Mutating a minibinder against UPF0125 protein ACD_44C00319G0001

The target was the bacterial UPF0125 protein ACD_44C00319G0001.

Target sequence: MEKKIQIEIVYALADKQTLLTLEVSPTSTAKQALEDSGILKIHPEICLDKSPIGIFGKKIKLSDLLKPGDRLEIYRPLQIDPKKARKLRH

Starting binder sequence: SEEEQREEVEYLVGKVEEKIKPLVGSPGLDARTIVGFAYPYAMYYVEEAEEMGISPRLIRKMKRELEKLLLKYLGKSPELMRTYKEFLKRI

The two are predicted to dock like this:
């Protein structure tokens, strides 16, 4: 019997969340889990290289491994222009 | 000036409240989602304030105000408060 770990993936809109549960290999990265879950097909607006991801509010990298019971959270991008923010330092 | 920085901190705290308030009131979100999204929204705005060059003293004050704001909204139910306490133990 293959050893699998159970994880969740959540993406939240203003009044709705999509929550997926899946079993993955213990060697699966966060990126592999997101791609395998089908959440990117359900929400094609998600762009992994622009949307931060985290576990319990702590940001992680797409290359990070997962632990049993992890819930991957896909955050919407922060809509603040870094160049505008730097101008306020004057 | 310190006054201009103080005004910017108040503005950013208000922006955080705009993000958190509808999140907590959403009937389709569970407590773990609400807590797990509310905290990064607050911390992203602290990061913005730091990038603006706002003084460390005002950043500490901003963090305390954001903690009060999180308690205000997450304390609305025992489930949200319990979830937030568990979250704080993990970070």
């Amino acid at each position: 019997m293959e050893k699998k770990i159970q994880i969740e993936i959540v993406y939240a809109l203003a009044d709705k969340q999509t929550l997926l549960t899946l079993e993955v290999s213990p060697t699966s990265t966060a990126k592999q889990a997101l791609e395998d879950s089908g959440i990117l097909k359900i929400h094609p607006e998600i762009c992994l290289d622009k949307s931060p991801i985290g576990i319990f509010g702590k940001k992680i990298k797409l290359s990070d491994l997962l632990k049993p019971g992890d819930r991957l959270e896909i955050y919407r991008p922060l809509q603040i222009d870094p160049k505008k923010a730097r101008k306020l330092r004057h | 000036s310190e006054e201009e920085q103080r005004e910017e901190v108040e503005y950013l705290v208000g922006k955080v409240e705009e993000k958190i308030k509808p999140l907590v009131g959403s009937p389709g979100l569970d407590a773990r989602t609400i807590v797990g999204f509310a905290y990064p929204y607050a911390m992203y705005y602290v990061e913005e304030a730091e990038e603006m060059g706002i003084s460390p003293r005002l950043i500490r004050k901003m963090k305390r105000e954001l903690e009060k704001l999180l308690l205000k909204y997450l304390g609305k139910s025992p489930e949200l408060m319990r979830t937030y306490k568990e979250f704080l133990k993990r970070i």

All structures and binding effects here are computed estimates that experiments would have to confirm.

The first mutant was F87L, in the binder's fourth helix, where Phe87 lay against target Phe56 and Gly57. In predicted binding, the advantage went to the mutant, which became the running best. Leu87 touched only Phe56, and binder Glu86 joined it there. The smaller side chain may have let the helix settle more comfortably against that ring.

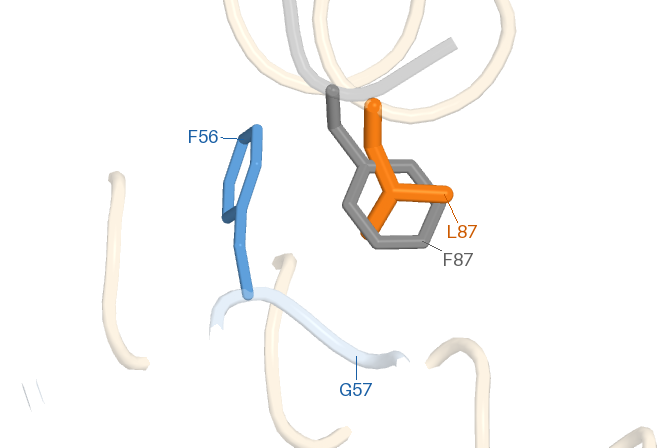
F87L beside target Phe56 and Gly57, with the old side chain gray, the new one orange and target residues blue. Throughout, dashed lines are the polar contacts of just the one model drawn; the text counts only contacts that most of the models share.

L12Y+R32Y changed Leu12 in the first helix, which grazed target Ile80, and Arg32 in the second, which rested on target Phe56 and Arg71. Predicted binding remained comparable, so neither mutation was kept. Tyr12 found no steady partner, and Tyr32 touched only Phe56. Relief of the repulsion between the arginines may have been offset by lost packing.

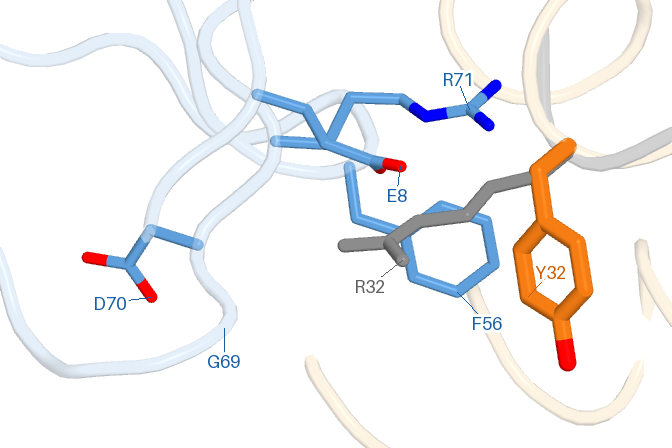
R32Y with target Glu8, Phe56, Gly69, Asp70 and Arg71.

P40A+I91Q replaced Pro40, which sat in the second helix against target Gly57 and Tyr75, and the terminal Ile91, which had no lasting contact. With these installed, the design was predicted to be a far superior binder and became the running best. Ala40 kept both partners, while Gln91 only brushed target Phe56 and Lys58. Binder Tyr39 now reached Gly57, and binder Tyr41 met Tyr75 and hydrogen-bonded to the target Arg76 backbone. Proline distorts helices, so its removal plausibly seated these neighbours better, although the mutations were not tested separately.

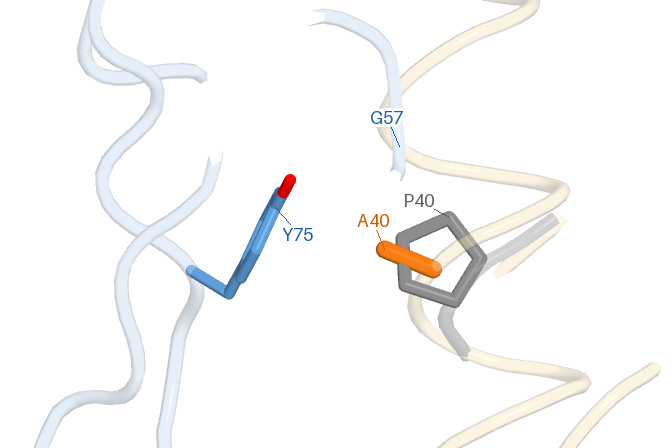
P40A with target Gly57 and Tyr75.

F37Y+Y41N altered Tyr41 and, a turn earlier, Phe37, whose ring covered target strand residues Val10, Ala12, Glu73 and Ile74 along with Tyr75. Against the running best, the prediction was a tie, and the pair was dropped. Tyr37 hydrogen-bonded to the Ala12 and Ile74 backbones but left Val10, while Asn41 lost hold of the target. Gains and losses may have cancelled.

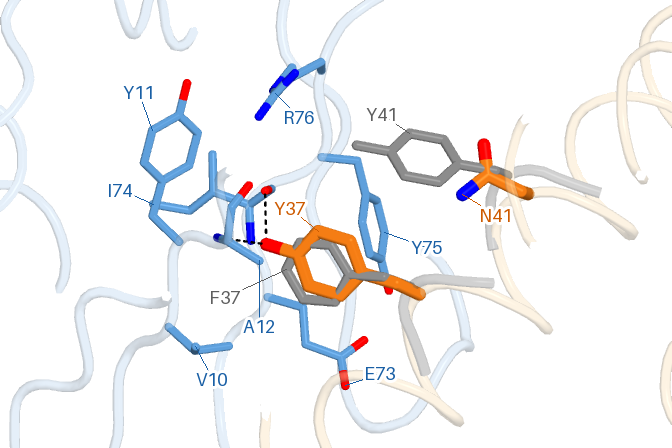
F37Y+Y41N with target Val10 to Ala12 and Glu73 to Arg76.

R90P removed an arginine that leaned on target Phe56 from the end of the fourth helix. Computed binding stayed about level, and Arg90 was retained. Pro90 made no stable contact, but the binder Leu87 backbone gained a hydrogen bond to target Lys58. So near the terminus, a proline probably had little helix to disrupt.

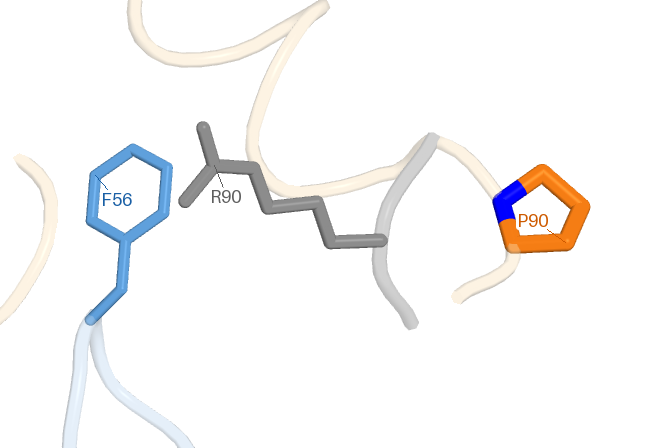
R90P with target Phe56.

D30H changed a binder loop residue that formed a salt bridge with target Arg71 and a backbone hydrogen bond to target Gln17. The mutant was predicted to be an inferior binder and was discarded. His30 preserved the backbone bond but not the salt bridge, and binder Arg32 came away from target Gly69 and Arg71. The carboxylate likely helped the two arginines tolerate each other.

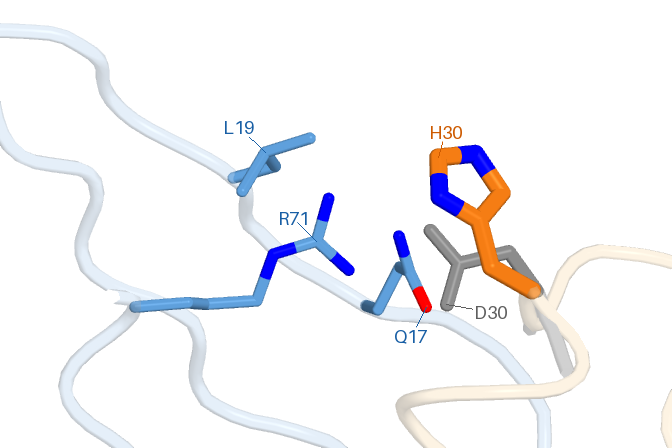
D30H with target Gln17, Leu19 and Arg71.

E48Q neutralized a second-helix glutamate that touched target Ile80 and paired with target Arg89. Modelled binding gave a tie, leaving the running best unchanged. Gln48 still lay on Ile80, suggesting that the salt bridge had contributed little.

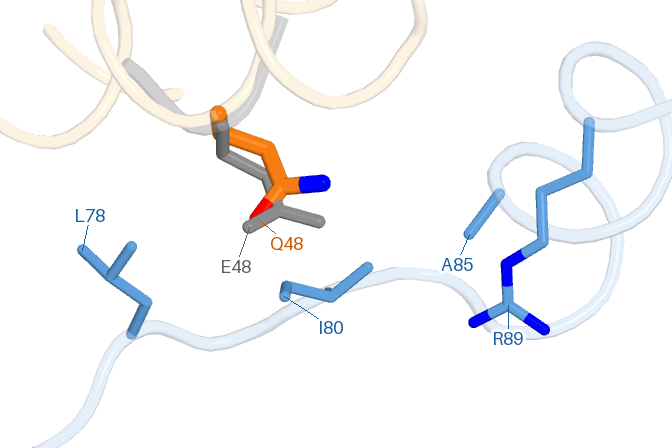
E48Q with target Leu78, Ile80, Ala85 and Arg89.

Y41E removed the tyrosine that engaged target Tyr75 and the Arg76 backbone. Predicted binding remained comparable, and the mutation was not adopted. Glu41 had no persistent contact, but in the binder loop Gly28 gained a backbone hydrogen bond with target Asp15, and Leu29 reached target Ala12. Either Tyr41 added little or the loop compensated, as may also have happened with Asn41.

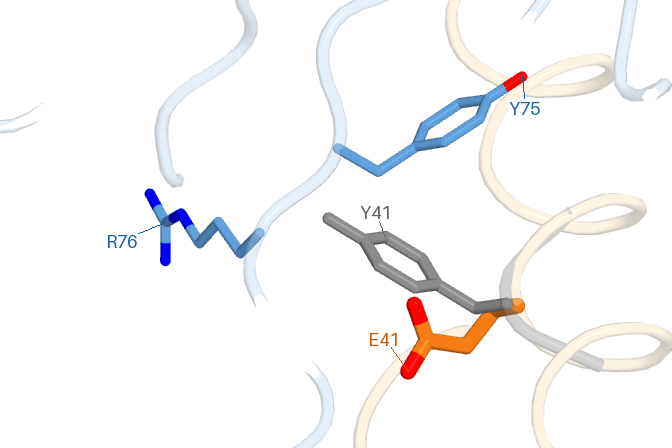
Y41E with target Tyr75 and Arg76.

L29Y+A40H enlarged Leu29, which lay along target Lys16 and Gln17, and Ala40, which faced target Gly57 and Tyr75. The mutant was expected to be an equivalent binder and was set aside. Tyr29 added packing with target Ala12 and Leu13 and hydrogen bonds to the Leu13 and Ala14 backbones. His40 lost Gly57, however, and binder Ser26 and Tyr41 lost hydrogen bonds. A gain in the loop could have masked a cost in the helix.

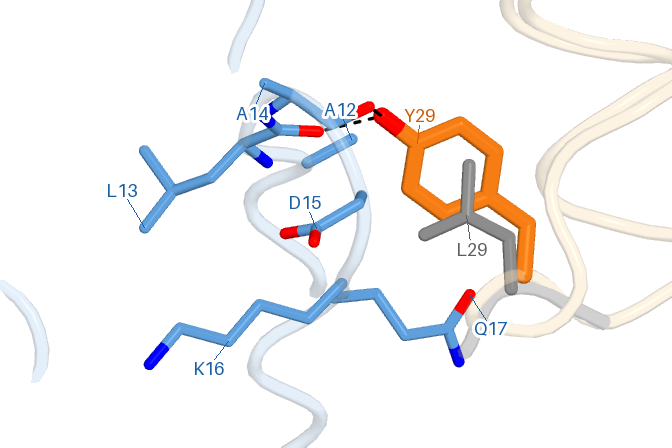
L29Y with target Ala12 through Gln17.

F37A+Y45T removed two rings from the second helix, Phe37 over the target strands and Tyr45 on target Leu78 and Ile80. The predicted advantage went to the running best, which stood. Ala37 reached only target Tyr75, and Thr45 only Leu78. Uncovering these largely nonpolar surfaces probably caused the decline, though this pair could not apportion it.

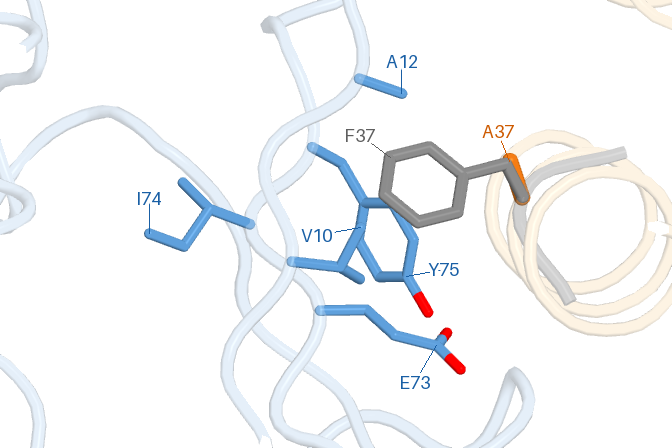
F37A with target Val10, Ala12 and Glu73 to Tyr75.

K19F+E48K replaced first-helix Lys19, close to the similarly charged target Arg76, and reversed the charge of Glu48, beside target Ile80 and Arg89. Computed binding was little changed, and neither mutation went forward. Phe19 skimmed Arg76, while Lys48 lay against target Leu78 and Ile80. The charge at binder position 48 again seemed unimportant.

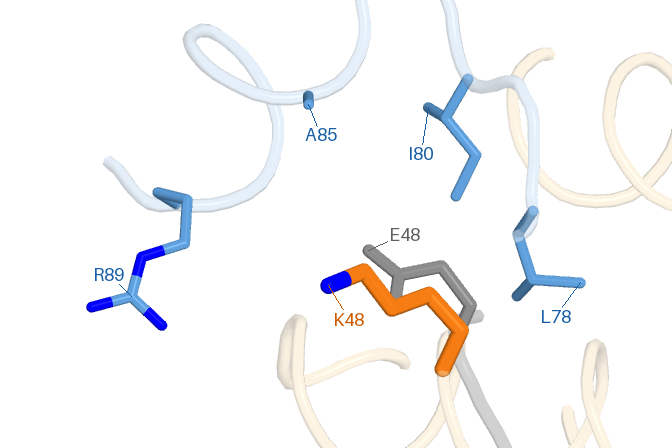
E48K with target Leu78, Ile80, Ala85 and Arg89.

E4L+Y44M changed first-helix Glu4, salt-bridged to target Lys87, and second-helix Tyr44, which contacted target Pro52, Lys59, Tyr75 and Leu78. With both installed, the design was predicted to bind far better and became the running best. Leu4 had no steady target partner, Met44 kept all but Lys59, and binder Tyr11 gained a hydrogen bond to the target Asp81 backbone. Flexible methionine may have fitted that hydrophobic patch better than a rigid ring, and leucine may have favored the helix. The contacts alone did not explain so large a gain or show which mutation supplied it.

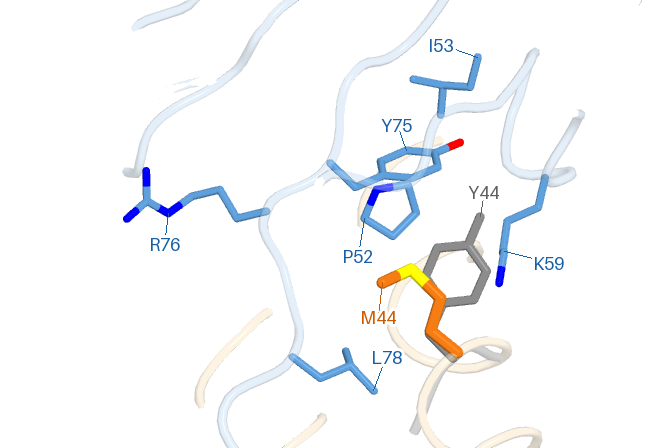
Y44M with target Pro52, Ile53, Lys59, Tyr75, Arg76 and Leu78.

A40F+E48V altered the alanine against target Gly57 and Tyr75 and the glutamate on target Ile80. Predicted binding deteriorated, and the pair was rejected. Phe40 additionally reached target Pro52 and Lys59, Val48 shifted to target Pro82, and binder Tyr11 and Ser26 each lost a hydrogen bond. The ring may have propped the helix out of position despite its extra contacts, but valine, a poor helix former, could also have been responsible.

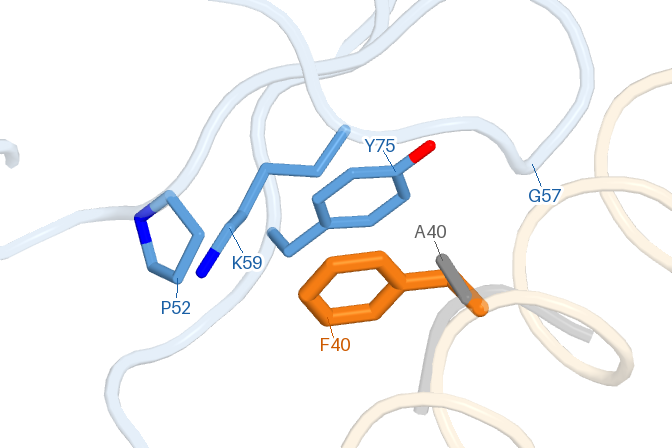
A40F with target Pro52, Gly57, Lys59 and Tyr75.

F37I+Y45R replaced Phe37 on the target strands and Tyr45, which by now bonded to the target Gln79 backbone as well as touching Leu78 and Ile80. The running best held the advantage in modelled binding and was retained. Ile37 touched only target Tyr75, and Arg45 kept Leu78 and Gln79 but lost Ile80. A short, branched side chain apparently could not span the strands, though the arginine may have shared the cost.

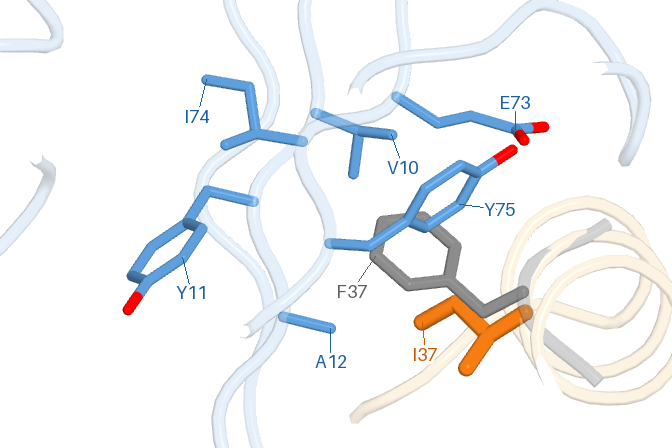
F37I with target Val10 to Ala12 and Glu73 to Tyr75.

E48S+M52E changed Glu48, on target Ile80, and Met52, which made glancing contact with target Ala85. Predicted binding remained comparable, so the running best stood. Ser48 only grazed target Leu78, and Glu52 target Lys83, suggesting that this end of the second helix bore little load.

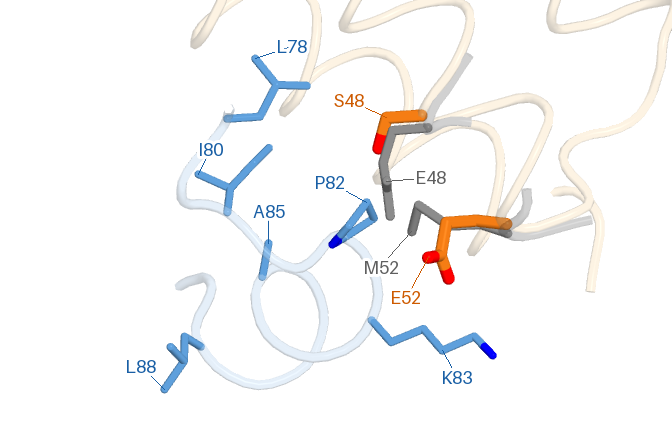
E48S+M52E with target Leu78, Ile80, Pro82, Lys83, Ala85 and Leu88.

F37L changed only the ring lying across target Val10, Ala12, Glu73, Ile74 and Tyr75. The mutant was computed to be an inferior binder and was not kept. Leu37 retained just Glu73 and Tyr75. With position 37 isolated, hydrophobicity alone looked insufficient, and the reach and flat face of an aromatic ring were probably needed to bridge both strands.

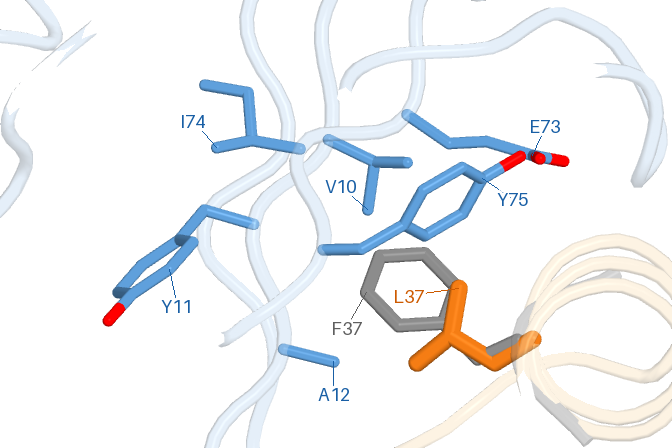
F37L with target Val10 to Ala12 and Glu73 to Tyr75.

K19A removed the binder's positive charge near target Arg76. Against the running best, predicted binding was a tie, and Lys19 stayed. Ala19 made no lasting contact, while binder Lys15 picked up target Gln79. As with Phe19, the result suggested that any repulsion here had been mild.

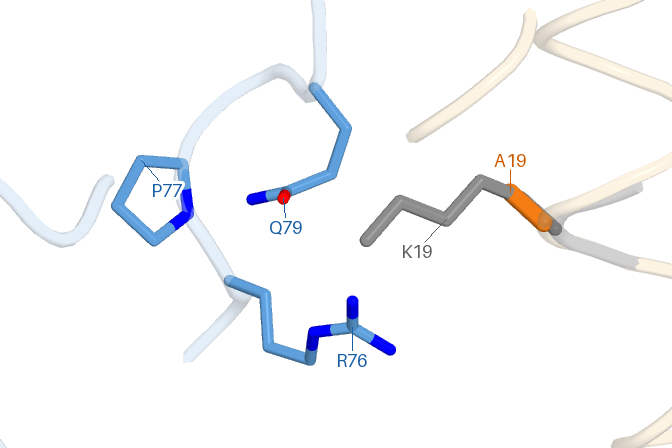
K19A with target Arg76, Pro77 and Gln79.

The best design overall carried E4L+P40A+Y44M+F87L+I91Q and was predicted to bind far better than the start.

Final binder sequence: SEELQREEVEYLVGKVEEKIKPLVGSPGLDARTIVGFAYAYAMMYVEEAEEMGISPRLIRKMKRELEKLLLKYLGKSPELMRTYKELLKRQ

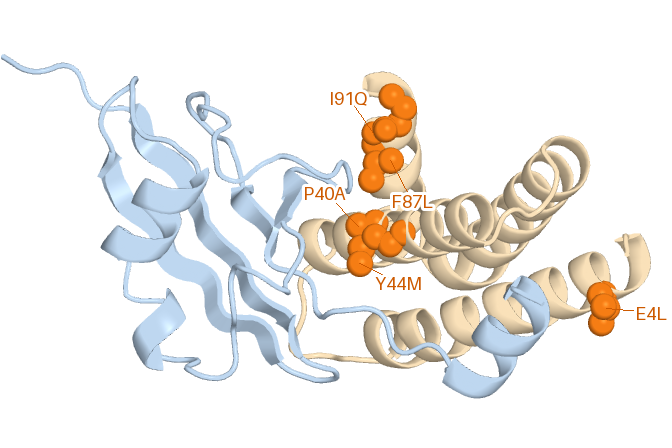
The final complex, with the target pale blue, the binder pale orange and side chains that differ from the start as orange spheres.

Against this target, the predictions favored an interface built on the binder's second helix, with an aromatic residue at position 37 spanning the target strands. They also favored Asp30 opposite target Arg71, and leucine over phenylalanine at position 87 against target Phe56. The largest gains came with a small, helix-friendly Ala40 facing target Gly57 and Tyr75, and a flexible, nonpolar Met44 among target Pro52, Tyr75 and Leu78, although each arrived with a second mutation.

Binder positions 19, 41 and 90 were tolerant, as was the charge at 48, and extra contacts did not reliably improve predicted binding. The clearest things to avoid were an aliphatic side chain at 37 and loss of the salt bridge from 30. Proline or phenylalanine at 40, valine at 48 and replacement of Tyr45 were also suspect, but only on the evidence of double mutants.